Designing a minibinder against photosystem II extrinsic protein V

A loop leucine, next to a glutamate, marks the site studied here on photosystem II extrinsic protein V from Synechococcus sp. All structures and outcomes below were computed rather than measured, with each effect judged from a predicted interface.

The target sequence was: AELTAETRTVKLNPQGDNVTLSLKQVAEGKQLFAYACGQCHVGGITKTDPNVGLDPEALALATPPRDSVESLVDYLHNPTTYDGEREISELHPSTKSTDIFPKMRNLTEDDLVAISGHILLQPKIVGTKWGGGKIYY

The starting binder, 67 residues long, was: GPLTIRDVIRMARREIRHLPGNVRKDIMKKAFRIIKAGQDLDLSVEQIYDFVDFMVEESKEDYERQQ

Predicted structure:
Amino acid sequence: AELTAETRTVKLNPQGDNVTLSLKQVAEGKQLFAYACGQCHVGGITKTDPNVGLDPEALALATPPRDSVESLVDYLHNPTTYDGEREISELHPSTKSTDIFPKMRNLTEDDLVAISGHILLQPKIVGTKWGGGKIYY
Amino acid sequence: GPLTIRDVIRMARREIRHLPGNVRKDIMKKAFRIIKAGQDLDLSVEQIYDFVDFMVEESKEDYERQQ
Repeated sequence: AELTAETRTVKLNPQGDNVTLSLKQVAEGKQLFAYACGQCHVGGITKTDPNVGLDPEALALATPPRDSVESLVDYLHNPTTYDGEREISELHPSTKSTDIFPKMRNLTEDDLVAISGHILLQPKIVGTKWGGGKIYY
Repeated sequence: GPLTIRDVIRMARREIRHLPGNVRKDIMKKAFRIIKAGQDLDLSVEQIYDFVDFMVEESKEDYERQQ
């Protein structure tokens, strides 16, 4: 799909406000996602739990919902289990666990916004291939 | 056969055997933290293996970047 302003417009917060990602944010988000997230999340999957990917349905059904820029940035500061009951910063990279996951030391708030933007943009570009596609073999 | 926690520990030790002793100790402390956290959440051994493997690779890259 084309990178029009409409395509680059994603949910900003749980209240339903939107934000239009700049072309710079789109480019940086792609690079930063590959850098910090790609080992476990290439293509929007979750290697450690294939049933809970980064597809829109999985993000919306999380507790709290993680289908907006602000909610994804919050997750990267304080990751939780899918049902929201437990903090998991010792298992999942976050800004709280930079001693365990040092790539997180290098990410600014703007970087986290760009990463979150990448996650929300991908289903608009590649559709169900994001998070829902199978890895052949 | 099926993966065990012992296999996770062996993998981590093998991957870092070339690093200085203090670095290896620090990485293994993180590995045990991940194992404990995963067990507390009833994660499968395969899931725990993947989390430890991810942390080990990031830690190796971090050490190399500092050299």

The binder's helix 2 carried K30, R33, A37 and L41 toward the target, while helix 3 presented Q47, F51, F54, E58, E61 and D62. Both helices touched that leucine, target L91. Each round mutated the best binder so far, called the incumbent.

Round 1 tried R33Y+F51A+E58M. R33 had formed salt bridges with target E90 and D99, F51 had rested on target T48 and L91, and E58 on target K103. The variant was predicted to be a far weaker binder than the incumbent. It could not be placed reliably, so lost charge pairing and lost aromatic bulk were only plausible explanations.

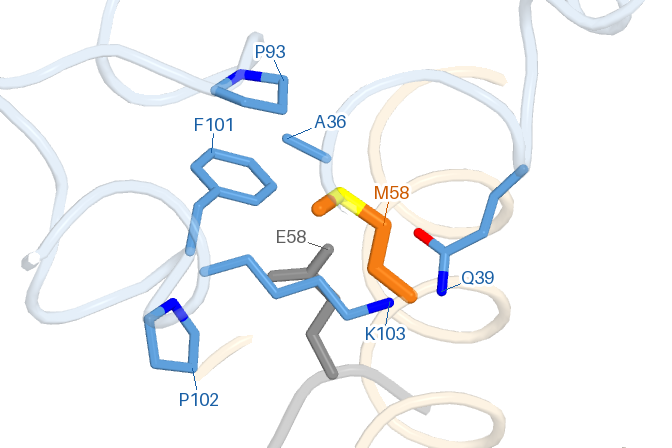
E58M near target Q39, F101 and K103, with the old side chain gray, the new one orange and target residues blue. Dashes in these pictures mark polar contacts in a single prediction; the text follows the consensus of the predictions, so the two can differ.

Round 2 introduced K30A+F54T+M55F. K30 had hydrogen-bonded to the backbone of target D99, F54 had covered target Q39, C40, P93 and F101, and M55 had grazed target I100 and F101. The predicted consequence for complex formation was a large loss. A30 lacked the hydrogen bond and T54 reached only target C40, deficits that the closer packing of F55 apparently could not offset.

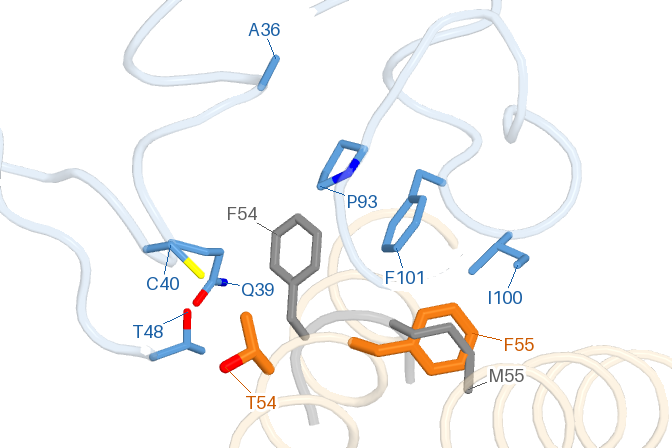
F54T+M55F among target Q39, C40, P93, I100 and F101.

Round 3 tested A37S+F51Y+E58D. A37 and F51 had shared target L91, and E58 had leaned on target K103. With these mutations, binding was expected to stay about the same, and the starting design was retained. S37 and Y51 kept the old packing, while D58 added a salt bridge to target K103. Small gains and losses may have cancelled.

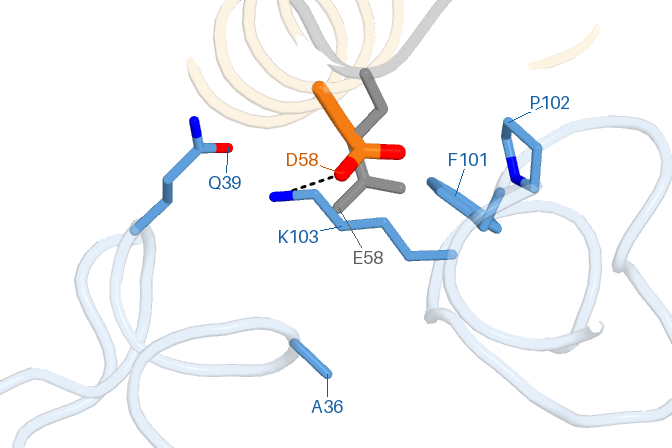
E58D beside target F101, P102 and K103.

Round 4 made the single mutation F51H, where the phenyl ring had lain against target T48 and L91. Relative to the incumbent, predicted binding improved, and H51 was carried forward. Histidine preserved that packing and hydrogen-bonded to the backbone of target L91, while binder L41 and L43 also settled against this leucine. A ring with a polar edge probably suited a surface mixing hydrocarbon with accessible backbone.

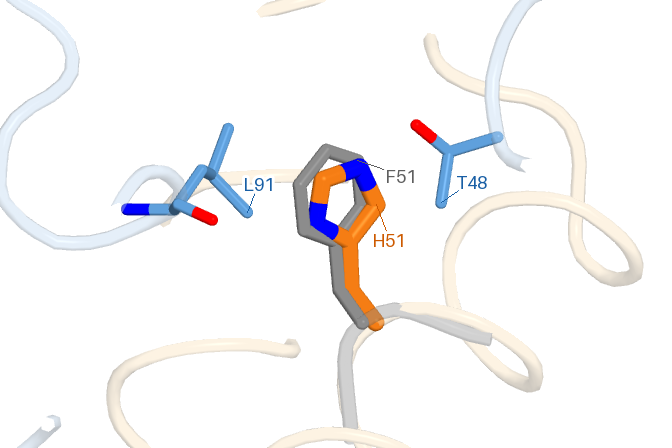
F51H with target T48 and L91.

Round 5 combined H51F+M55Q+E58D. H51 had bonded to the backbone of target L91, M55 had skimmed target I100 and F101, and E58 had lain along target F101 to K103. Together the mutations disfavored binding in the model. Q55 met target F101 and D58 paired with target K103, but F51 could not make the hydrogen bond, a likely though unisolated cause.

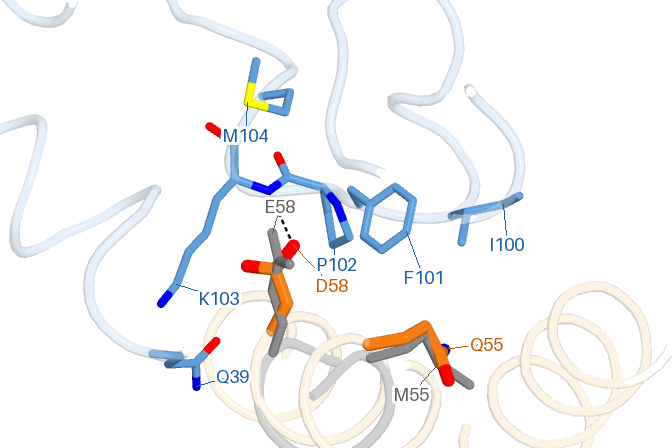
E58D+M55Q near target I100, F101, P102 and K103.

Round 6 tried R33Y+G38Y+H51V. R33 had paired with target E90 and D99, G38 had scarcely reached target L91, and H51 had engaged target T48 and L91. This variant was a much weaker predicted binder, with no dependable placement. Lost polar interactions or crowding at the former glycine could have been responsible.

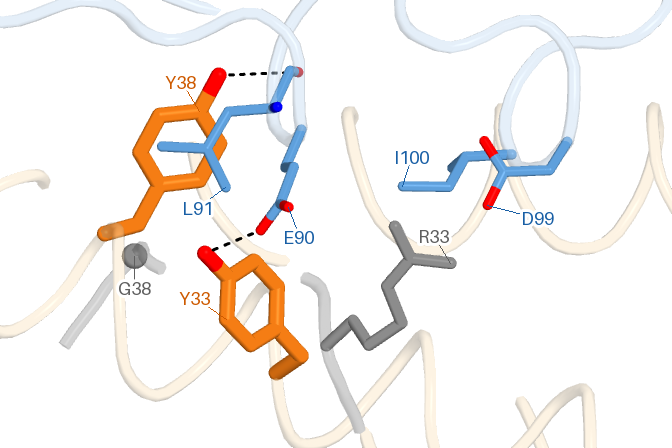
R33Y+G38Y with target E90, L91, D99 and I100.

Round 7 introduced K30V+L41V+F54Y. K30 had bonded to the backbone of target D99, L41 had touched target T81, R86 and L91, and F54 now sat against target Q39, C40, K47 and T48. The computed result for complex formation was a loss. Y54 kept the same partners, whereas V30 lost the hydrogen bond and V41 fell short of target L91, suggesting that the valines lacked reach.

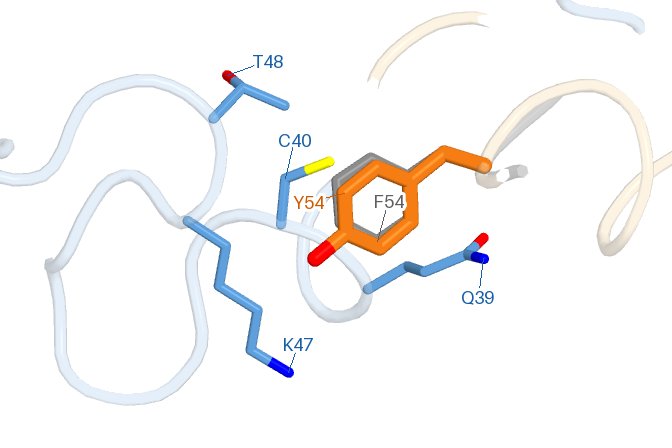
F54Y against target Q39, C40, K47 and T48.

Round 8 tested R33N alone, replacing the arginine that had bridged target E90 and D99 and lain across target I100. With asparagine there, binding was predicted to weaken greatly. N33 only brushed target E90, and both salt bridges vanished. A short, neutral side chain apparently could not serve these acids, which may also help explain rounds 1 and 6.

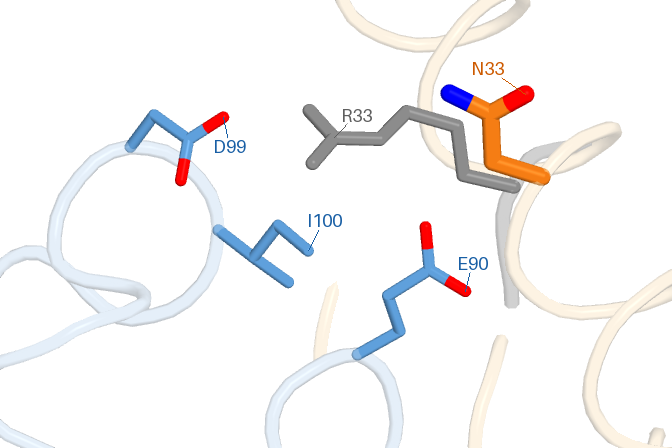
R33N with target E90, D99 and I100.

Round 9 made M55A, trimming a methionine only loosely associated with target I100 and F101. Predicted binding persisted essentially unchanged, and the mutation was not kept. A55 still grazed target I100, so the longer side chain had probably contributed little.

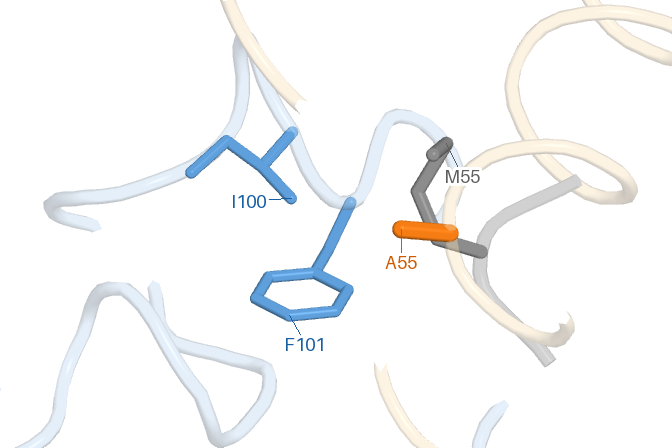
M55A beside target I100 and F101.

Round 10 combined A37Y+H51W+F54L. A37 and H51 had both touched target L91, and F54 had occupied the patch around target C40 and T48. The combination strongly disfavored modelled binding. Y37 reached target E87, I88 and E90, but W51 lacked the histidine's hydrogen bond, and L54 shifted toward target P93 and F101. The bulkier residues may have disturbed the fit of both helices.

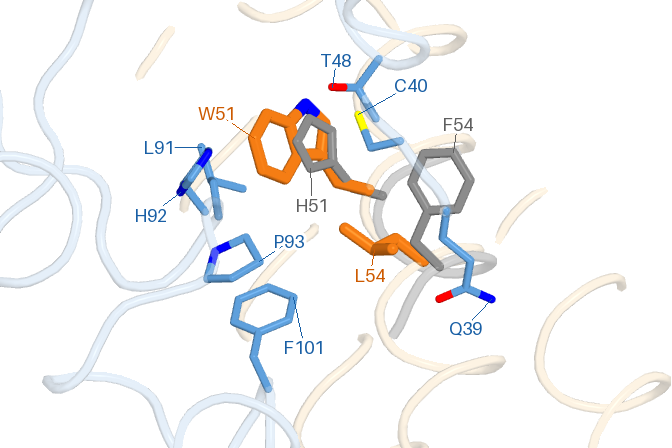
F54L+H51W among target Q39, T48, L91, H92 and P93.

Round 11 tried A37N+E58Y+S59K. A37 had rested on target L91, E58 had bonded to the backbone of target K103, and S59 had hardly touched target I100. The variant was computed to be a weaker binder. Yet N37 hydrogen-bonded to target E90, and Y58 and K59 to the backbones of target A36 and D99, respectively. These contacts did not explain the decline, though lost packing by binder R33 and I34 might have contributed.

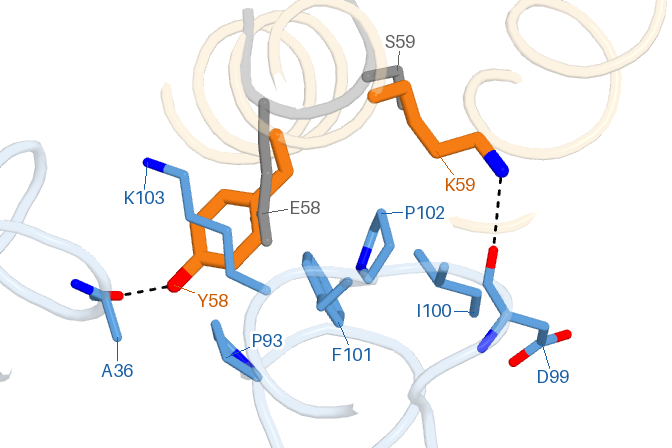
E58Y+S59K near target A36, D99, P102 and K103.

Round 12 introduced E58S, shortening the glutamate that had run along target F101, P102 and K103. This made no appreciable difference to predicted complex formation, and the incumbent stayed. S58 made only glancing contact with target Q39 and K103, suggesting that the glutamate's contacts were dispensable.

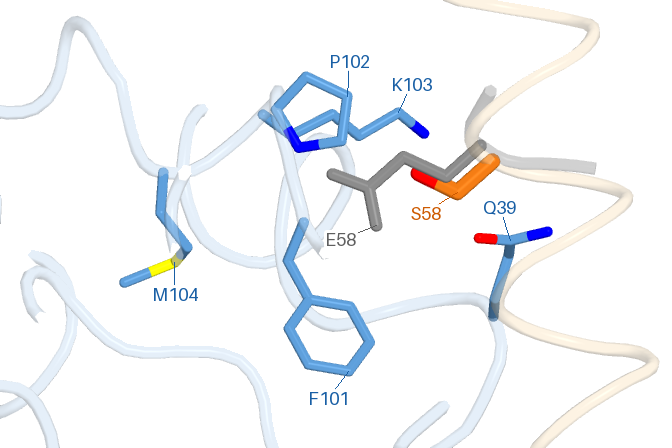
E58S near target Q39, F101, P102 and K103.

Round 13 tested L3P+I34V+H51F. L3, in a loop, had made no lasting target contact, I34 had pressed on target I100, and H51 had bonded to target L91. With these mutations, binding was expected to weaken. P3 remained uninvolved, V34 made only marginal contacts, and F51 again packed without a hydrogen bond. Round 4 made this reversion the leading suspect.

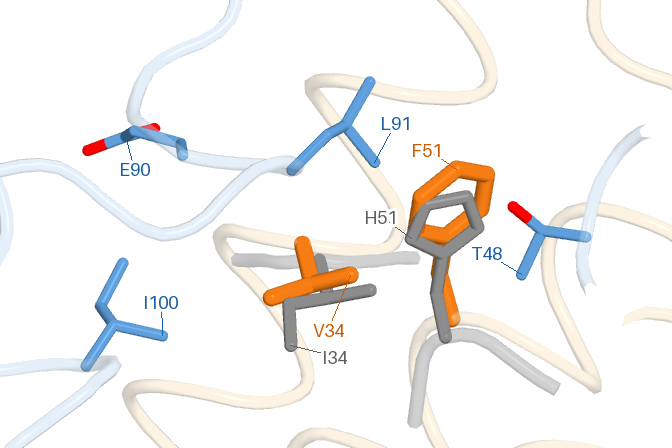
H51F+I34V with target T48, E90, L91 and I100.

Round 14 made K30Y+R33Y+G38L. K30 and R33 had both engaged target D99 and I100, and G38 had lain at the fringe of target L91. Relative to the incumbent, predicted binding deteriorated sharply. No trustworthy arrangement emerged, but removing positive charge opposite the target's acids was a plausible cause, consistent with round 8.

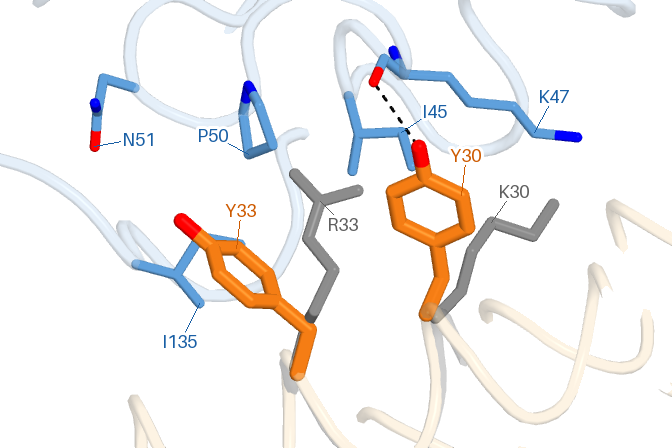
R33Y+K30Y, with the old binder laid onto the new pose, near target I45, K47, P50, N51 and I135.

Round 15 combined E58D+S59L+Y63W. E58 had contacted target F101 to K103, S59 had skimmed target I100, and Y63 had lacked a steady partner. These mutations favored binding in the model, and all were carried forward. D58 formed a salt bridge with target K103, L59 lay against target P102, and W63 found no regular contact. Because E58D had also appeared in neutral and losing combinations, the new nonpolar contact was an attractive explanation, but no variant isolated it.

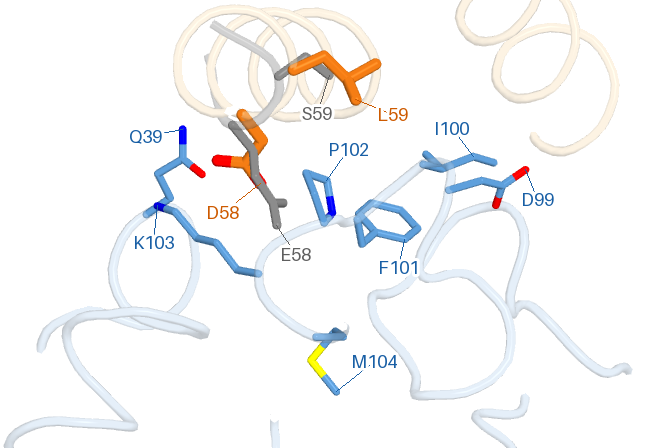
E58D+S59L along target I100, F101, P102 and K103.

Round 16 tried H51F+M55F+D62Y. H51 had bonded to target L91, M55 now rested on target I100, and D62 had paired with target R105. The variant was a weaker predicted binder than the new incumbent. F55 kept its neighbor, F51 lost the backbone bond, and Y62 exchanged the salt bridge for a hydrogen bond. Either polar change could have been costly.

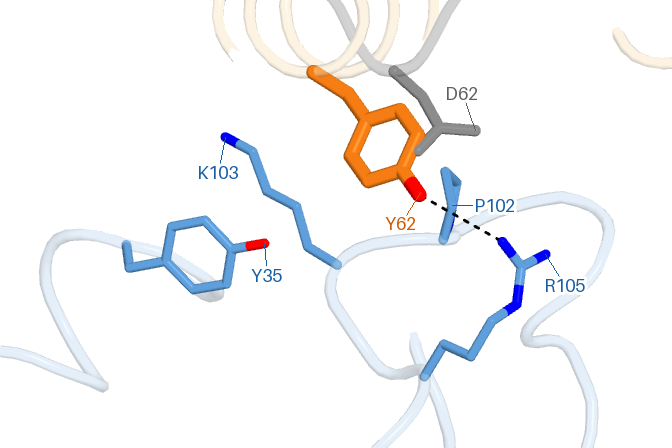
D62Y near target Y35, P102, K103 and R105.

Round 17 introduced Q47R+D50L+M55A. Q47 had hydrogen-bonded to the backbone of target T48, D50 had grazed target K47 and T48, and M55 had touched target I100. The predicted consequence for complex formation was a gain, making this the incumbent. R47 kept the hydrogen bond and added a salt bridge to target D49, L50 covered target T48, and A55 made little contact. Since M55A alone had been neutral earlier, the other mutations probably supplied the benefit.

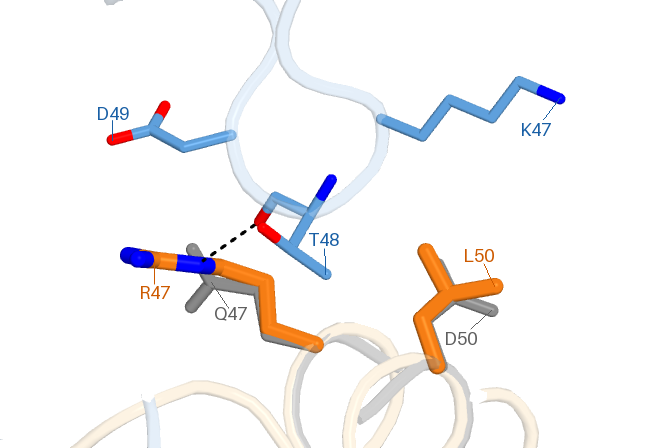
Q47R+D50L beside target K47, T48 and D49.

Round 18 tested H51Y, replacing the ring that had touched target T48 and bonded to target L91. With tyrosine there, binding was expected to stay about the same, and H51 was retained. Y51 touched both residues without the backbone bond, so that bond was apparently not essential here. A polar ring may have sufficed, or a new hydrogen bond from binder E57 to target Q39 may have compensated.

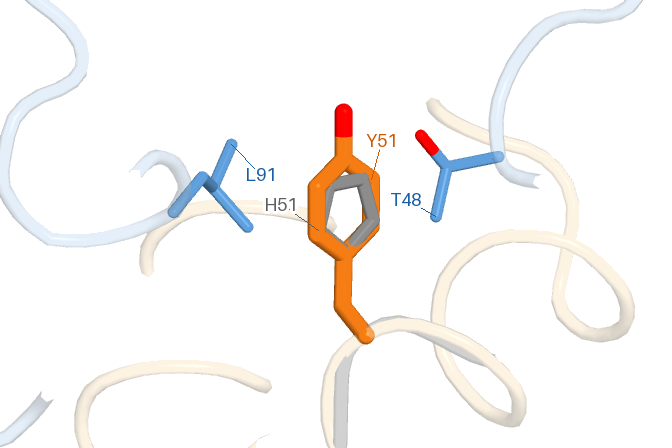
H51Y with target T48 and L91.

The best design was therefore that of round 17. It carried Q47R+D50L+F51H+M55A+E58D+S59L+Y63W, had a confidently modelled interface, and was predicted to bind far better than the starting design.

Its sequence was: GPLTIRDVIRMARREIRHLPGNVRKDIMKKAFRIIKAGQDLDLSVERIYLHVDFAVEDLKEDWERQQ

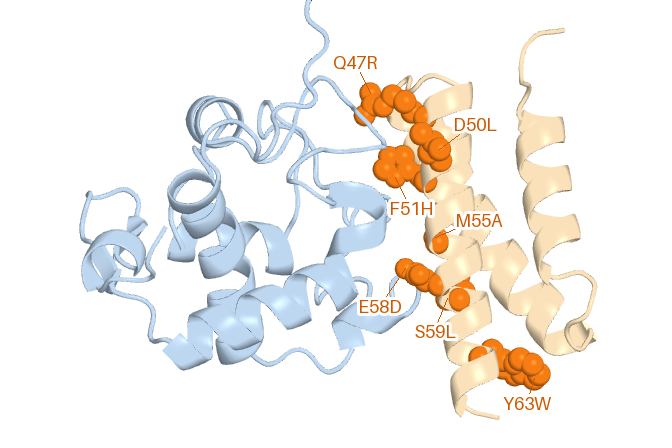
The whole final complex, with the target pale blue, the binder pale orange and side chains that differ from the start as orange spheres.

For this target, the predictions most clearly favored a long, positive side chain at binder position 33, spanning target E90 and D99. At binder position 51, against target T48 and L91, they favored a polar aromatic ring: histidine outperformed phenylalanine, and tyrosine matched histidine in the best design, although it brought no evident gain within the combination of round 3.

Less directly, combined mutations supported K30 near target D99, L41 reaching target L91, a small residue at binder position 37, and an aromatic ring at binder position 54 over target Q39 and C40. Along helix 3, the favored design paired R47, D58 and D62 with target D49, K103 and R105, respectively, and placed L50 on target T48 and L59 on target P102. Binder positions 55 and 58 tolerated smaller side chains. The predictions argued against replacing binder R33 or returning to F51 and, more tentatively, against shrinking F54 or putting bulky residues at binder positions 37 and 38.